The target was an acetyltransferase from Bacilli.

Target sequence: MAKEIQQGTSSFYIGDDETNPTAEIHYAESEDGNLIVDHTFVSEELRGQGVGEKLVKEVVQFARDKQKKIIPECTFAQKQFERNQDYQDVLLKN

Starting minibinder sequence: PSIEDVKRLANQIEKAVEFLEKAIESGEMSNHDLMELIRMGRRAMIQLFNMVEKVEDPVAAKKLKNRANRLHRRLFKVLHKLHQRLSQ

Predicted starting complex, target first:
């Protein structure tokens, strides 16, 4: 089983198969080209290891590299953006 | 792949997503079977995105990509609901 975060088609994930991950963060591209972070999942086996936080960090770096903004729709992502001033450069504000 | 091939696959995925949206709300299908169908849908979405990337007409490519993104979001909303159910 892979333990490192890998890039999928529209996700970053841990696991051997992006369609059955043990942890993932999913994003969808808006019509304006921004990233809607709409799903975060961490299996029980990976809880308590900061995996969810690492997944958000990967999407933030991805958005920076692509010069895109993030719309955090899922609750976990919203809380990460509320708690991390370092992520505000990619937060899409209303 | 032709634009018609891309549309055909998108139509098939849309029908599957519509079925999944009803199935998750009705509660008649097992969580295991729902997850397996969602995984099948995820594999089909990967194929769709790969086909869209090969569309050379930029107007058609953008329209098809927007459609693919909307279908993908709908599928993930179902997956999110299933994960919430499984965590209860």
């Amino acid at each position: 089983m892979a333990k490192e975060i890998q890039q999928g088609t529209s996700s970053f994930y841990i696991g051997d198969d992006e369609t059955n991950p043990t942890a993932e963060i999913h994003y969808a591209e808006s019509e304006d080209g921004n990233l809607i972070v709409d799903h975060t999942f961490v299996s029980e086996e990976l809880r308590g290891q900061g995996v969810g936080e690492k997944l958000v960090k990967e999407v933030v770096q991805f958005a920076r590299d692509k010069q895109k903004k993030i719309i955090p729709e899922c609750t976990f992502a919203q809380k990460q953006f509320e708690r991390n001033q370092d992520y505000q450069d990619v937060l899409l504000k209303n | 792949p032709s634009i018609e091939d891309v549309k055909r696959l998108a139509n098939q995925i849309e029908k599957a997503v519509e079925f999944l949206e009803k199935a998750i709300e009705s509660g008649e299908m097992s969580n295991h079977d729902l997850m397996e169908l969602i995984r099948m849908g995820r594999r089909a979405m990967i194929q769709l995105f790969n086909m869209v990337e090969k569309v050379e007409d930029p107007v058609a490519a953008k329209k098809l990509k927007n459609r693919a993104n909307r279908l993908h979001r709908r599928l993930f909303k179902v997956l999110h609901k299933l994960h919430q159910r499984l965590s209860q």

Every structure and binding outcome here was computed, and none was measured.

The binder carrying I46N was predicted to underperform the starting design. On the binder's second helix, I46 had rested against target E18, whereas the asparagine lay against target T9. A nonpolar side chain beside E18 probably suited the site better than a small amide. The starting design remained the running best.

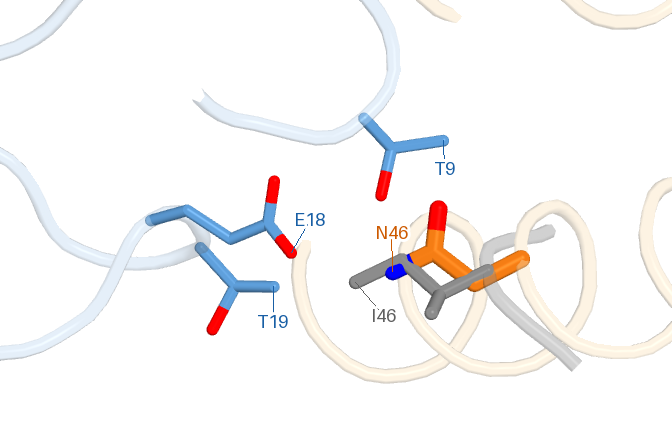
Binder replacement I46N near target T9, E18 and T19, with the old side chain gray, the new one orange and target residues blue. Here and below, any dashes link polar atoms that lie close in one sampled model; a bond that most other predictions lack is treated as absent in the text.

In the calculations, H72K was predicted to strengthen binding greatly. The histidine, on the third helix, had touched and hydrogen-bonded to target H26. Lysine lay along target H26 and A28 and bonded to S10 instead, while binder R43 gained contact with target T19. Either the flexible lysine or the removal of a rigid ring could have helped. H72K was carried forward.

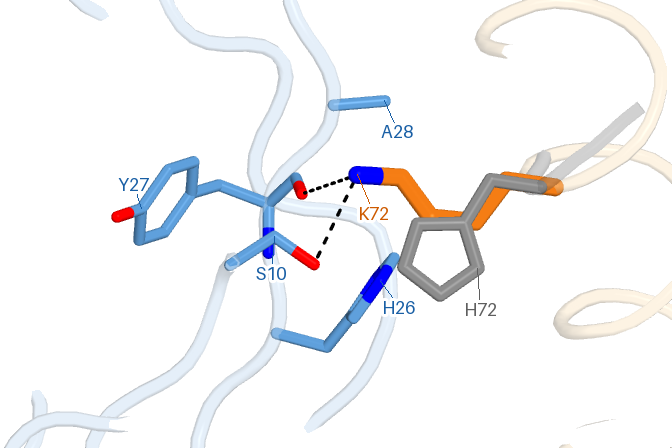
H72K with target S10, H26, Y27 and A28.

Given R42G, the variant was expected to bind far more weakly than the running best. From the second helix, R42 had formed a salt bridge with target E24, donated a hydrogen bond to the E18 backbone and leaned on T19. With glycine, the binder could not be placed reliably on the target. The arginine was probably an anchor, although glycine may also have loosened the helix. R42 stayed.

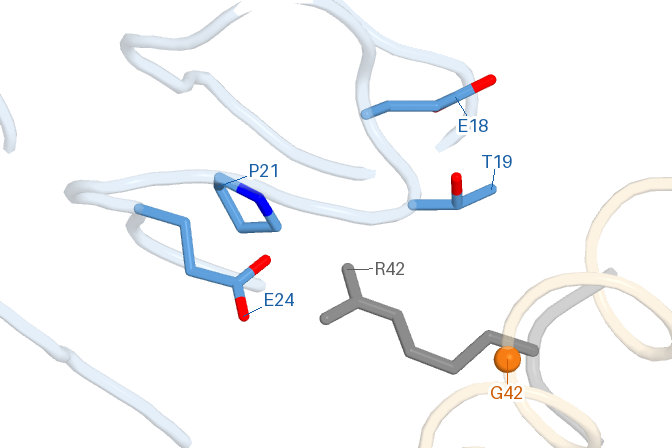
R42G with target E18, T19, P21 and E24.

The variant combining N50K and N69Q gained predicted affinity. Binder position 50, on the second helix, made no lasting target contact in either form. On the third helix, Q69 preserved the asparagine's contact with target E29 and its hydrogen bond to that residue's backbone, and also reached A28. The extra methylene plausibly improved the fit, but neither replacement was tested alone. Both were kept.

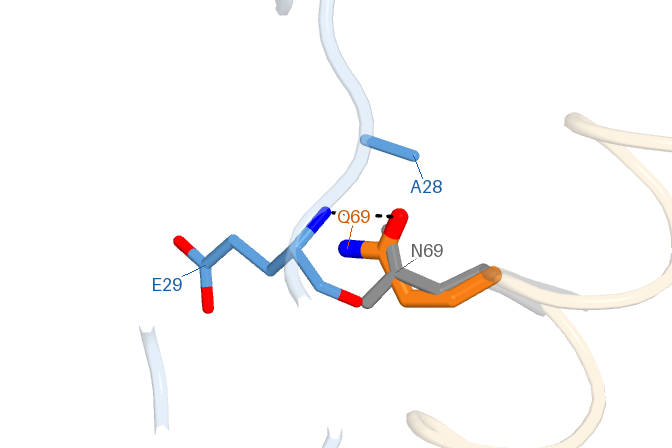
N69Q with target A28 and E29.

The replacement F49L strengthened the modelled interaction. In the running best, this second-helix phenylalanine had no persistent target contact, and leucine only grazed target T9 and S10. Binder K72, however, now nestled against target S10, so the smaller side chain may have let neighbouring groups settle. L49 joined the running best.

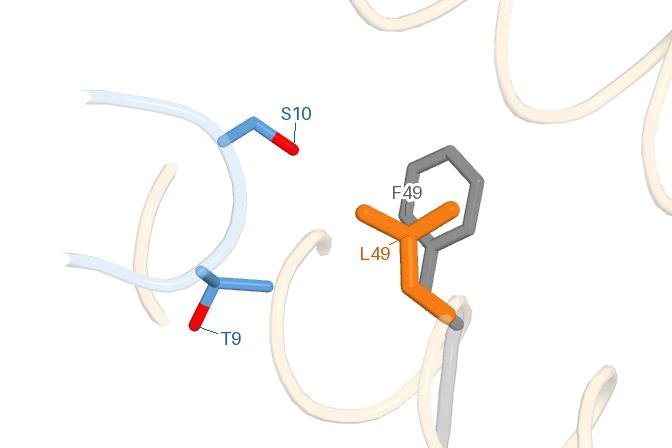
F49L with target T9 and S10.

With V6T and L86M, the binder ranked about level with the running best in predicted binding. Position 6 on the first helix and position 86 on the third had no regular partner on the target, before or after. The pair was set aside.

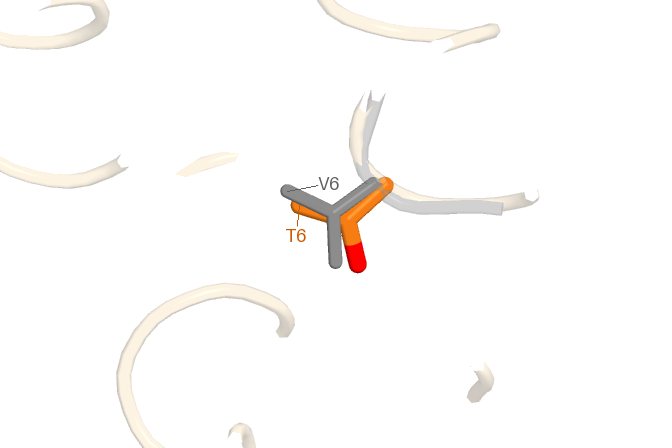
V6T, with no target residue near enough to be drawn.

A binder bearing E56K was predicted to roughly match the running best. The replacement reversed a charge in a binder loop, but neither side chain engaged the target consistently, which probably explained the indifference. E56 was retained.

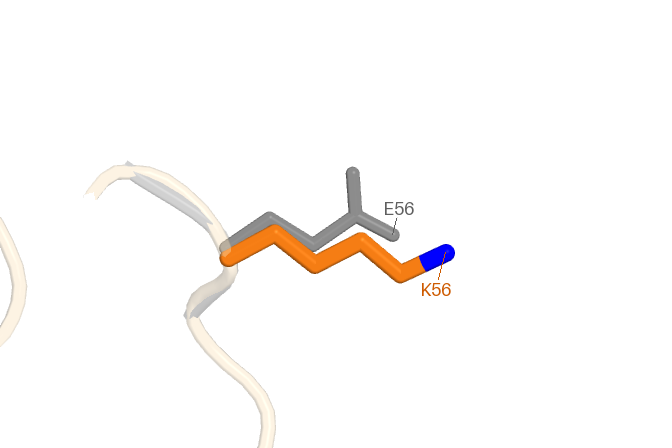
E56K, with no target residue near enough to be drawn.

Together, R70G and F76Y were computed to weaken binding sharply. Both lay on the third helix. Glycine gave up a glancing contact with target E31, while tyrosine rested on target H26 and H39 as phenylalanine had. So small a change in contacts did not explain the loss. Glycine may have destabilized the helix, or the added hydroxyl may have been poorly accommodated. Neither replacement was kept.

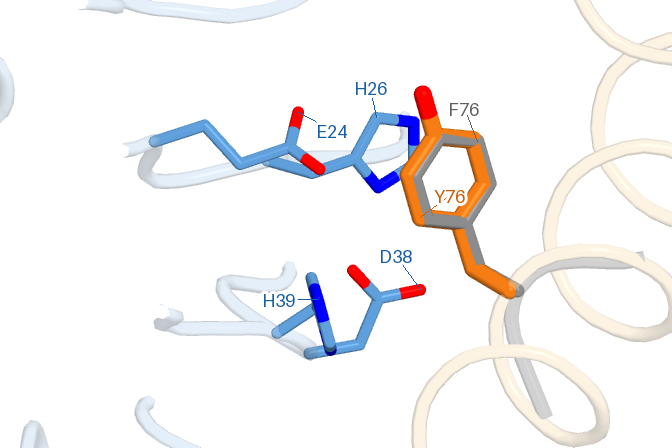
F76Y with target E24, H26, D38 and H39.

Given Q69H, binding was expected to fall short of the running best. Histidine preserved the contact and backbone hydrogen bond with target E29 and also touched A28, but binder K72 no longer lay snugly against target S10. The contacts at position 69 itself offered no explanation, though a rigid ring may have suited its neighbours less well than a flexible amide. Q69 stayed.

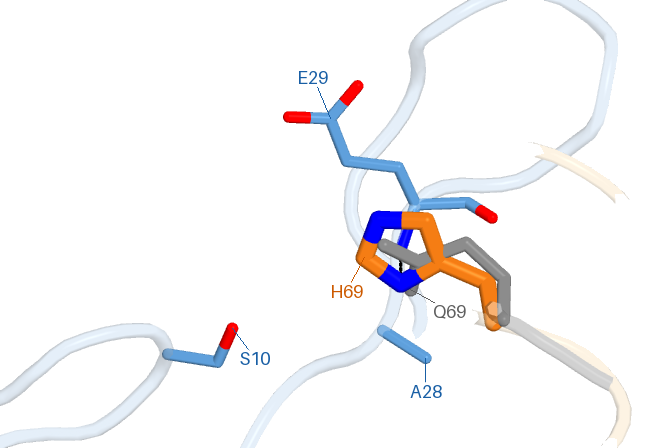
Q69H with target S10, A28 and E29.

The variant with R39P and K62G lost much of its predicted affinity. On the second helix, proline touched target T19 and N20 but lacked the arginine's hydrogen bond to N20. On the third, glycine removed a faint contact with target E31. Proline has no backbone amide hydrogen and glycine is unusually flexible, so damage to either helix was plausible. The pair was discarded.

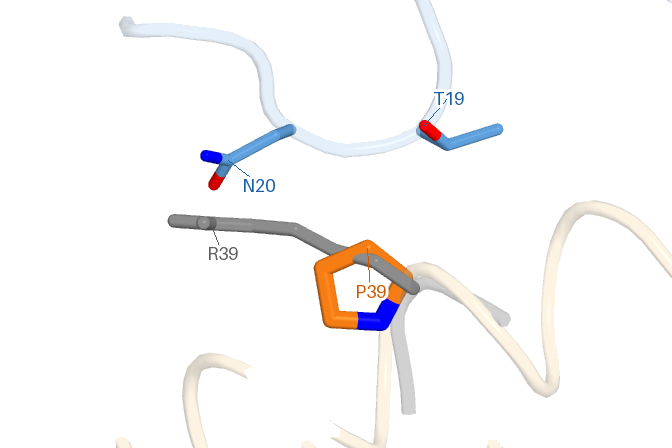
R39P with target T19 and N20.

The joint effect of N66R and Q69S was a far weaker modelled interaction. Arginine lost the contact that N66 had made with target E31, and the short serine merely brushed target E29, without the backbone hydrogen bond. Binder K65 also lost its salt bridge to E29, and binder K72 its bond to the backbone of target Y27. A new salt bridge from binder R73 to target D38 apparently could not offset this loosening along the third helix. Both replacements were dropped.

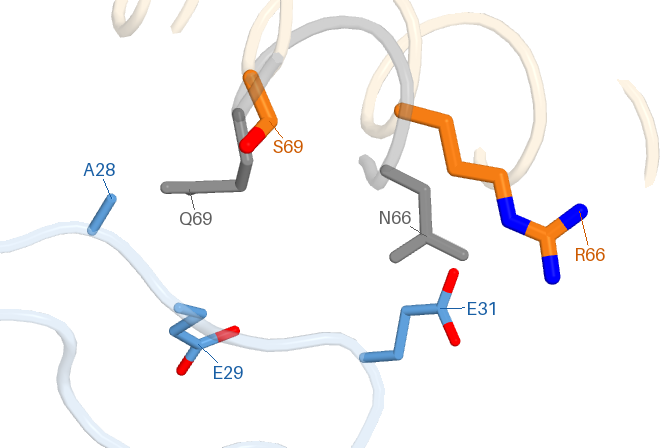
Q69S and N66R with target A28, E29 and E31.

With K72A, predicted binding stood about level with the running best. Lysine had touched target S10, H26 and A28 and hydrogen-bonded to S10 and the Y27 backbone. Alanine maintained none of this, although binder I46 and L49 both gained contact with target T9. The earlier benefit of H72K may therefore have come more from removing histidine than from adding lysine. The running best kept K72.

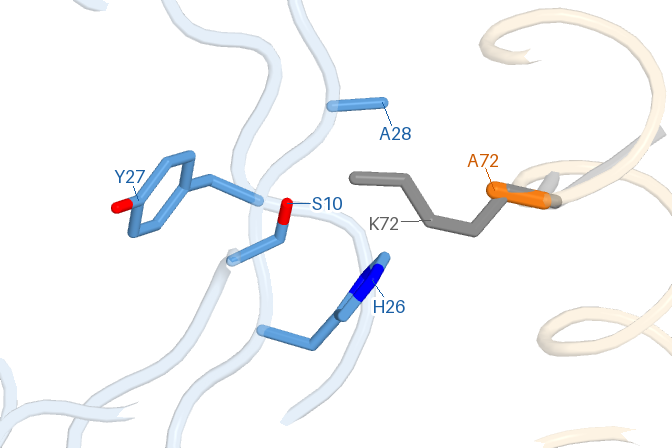
K72A with target S10, H26, Y27 and A28.

The binder carrying F76D was predicted to underperform the running best by a wide margin. The phenyl ring had spanned target H26 and H39. Aspartate touched and hydrogen-bonded to H26, but left H39 and brought a negative charge against target D38. Binder R42 gained a bond to H26, while binder K72 lost its contact there and its bond to target S10. Charge repulsion and lost aromatic packing probably outweighed the new bonds, and F76 stayed.

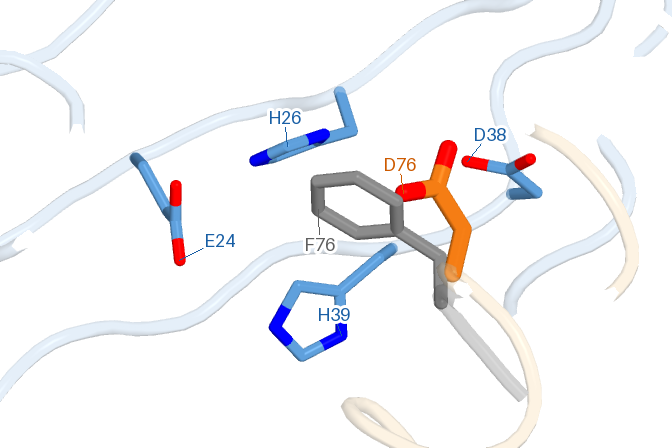
F76D with target E24, H26, D38 and H39.

In the calculations, H83Q left binding essentially unchanged. Near the end of the third helix, glutamine reproduced the histidine's hydrogen bond to target H39 and its contact with F41, though it no longer packed against H39. Binder I46 gained contact with target T9. An amide seemed an adequate substitute for the ring, but it was not adopted.

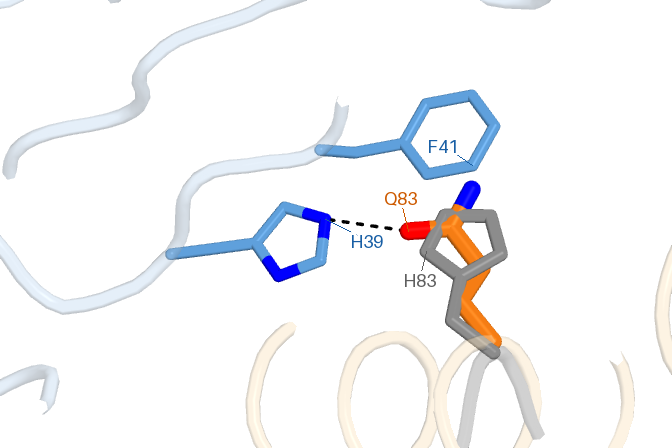
H83Q with target H39 and F41.

Given R39Q, the variant was expected to bind about as well as the running best. Glutamine touched and hydrogen-bonded to target N20 just as arginine had, suggesting that this neutral partner needed no positive charge opposite it. Binder R39 remained.

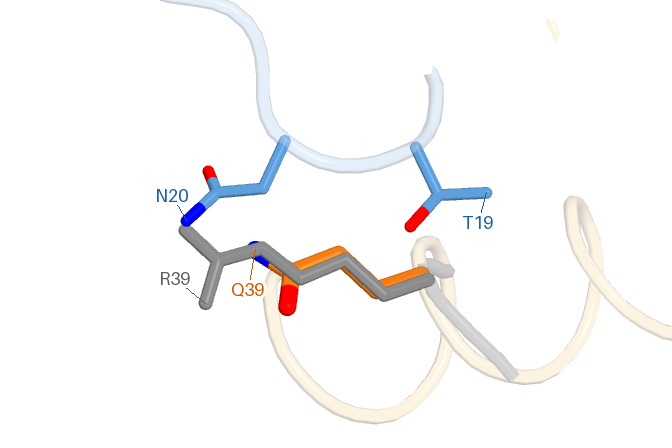
R39Q with target T19 and N20.

The R43K variant roughly kept its predicted affinity. Both side chains reached from the second helix to lie against target T19, so the contact apparently did not depend on arginine's guanidinium group. The running best was unchanged.

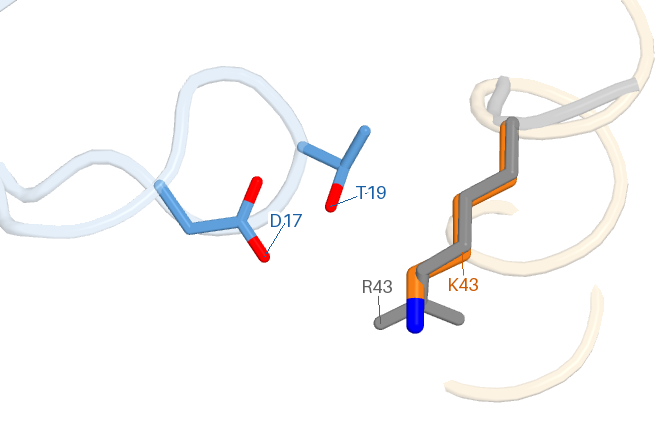
R43K with target D17 and T19.

Introducing H80G with L86M strengthened the modelled interaction. On the third helix, H80 had pressed against target H39, which glycine scarcely reached, and binder H83 also ceased to pack there. M86, like the leucine, had no sustained target contact. Relief of crowding around H39 was conceivable, particularly as L86M had brought no gain alongside V6T, but the contacts gave no clear reason and H80G was not tested alone. Both replacements were carried forward.

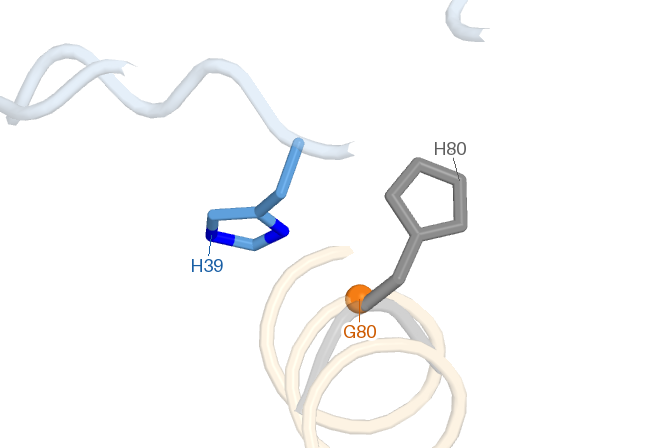
H80G with target H39.

With K72D, the binder ranked alongside the running best in predicted affinity. Aspartate exchanged the lysine's contacts with target S10, H26, Y27 and A28 for a hydrogen bond to H26, and binder I46 and L49 again met target T9. Tolerance of the opposite charge supported the inference that losing histidine had mattered most at this position. K72 was retained.

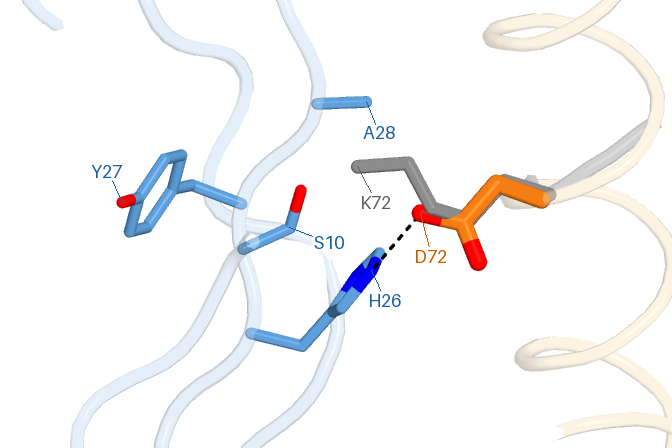
K72D with target S10, H26, Y27 and A28.

The best design overall carried F49L, N50K, N69Q, H72K, H80G and L86M. It was predicted to bind far better than the starting design, with a confidently modelled interface.

Final sequence: PSIEDVKRLANQIEKAVEFLEKAIESGEMSNHDLMELIRMGRRAMIQLLKMVEKVEDPVAAKKLKNRAQRLKRRLFKVLGKLHQRMSQ

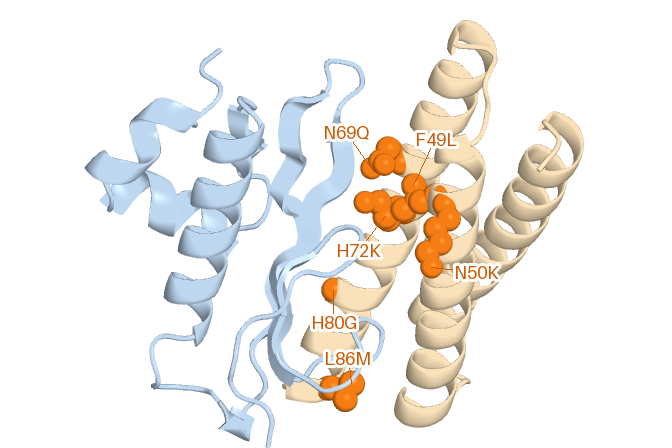
The final complex, with the target pale blue, the binder pale orange and side chains that differ from the start as orange spheres.

The predictions favored a binder that met this target with its second and third helices. On the second, they favored arginine at 42, joining target E24 and the E18 backbone, nonpolar isoleucine at 46, and leucine over phenylalanine at 49. Arginine or glutamine served at 39 to bond with target N20, and either long basic side chain served at 43.

On the third helix, they favored phenylalanine at 76 across target H26 and H39, and glutamine at 69 against target A28 and the E29 backbone. Binder K65 and R73 formed salt bridges with target E29 and E73, respectively, although neither was varied. Position 72 accepted lysine, alanine or aspartate despite lysine's extensive contacts, and position 83 accepted histidine or glutamine beside target F41. Glycine at 80 was favored in company with M86.

The predictions argued against histidine at 69 or 72, asparagine at 46, glycine at 42 and a negative charge at 76 beside target D38. They also suggested caution with proline at 39, glycine at 62 or 70, arginine at 66, serine at 69 and tyrosine at 76, each seen only within a pair that fared much worse.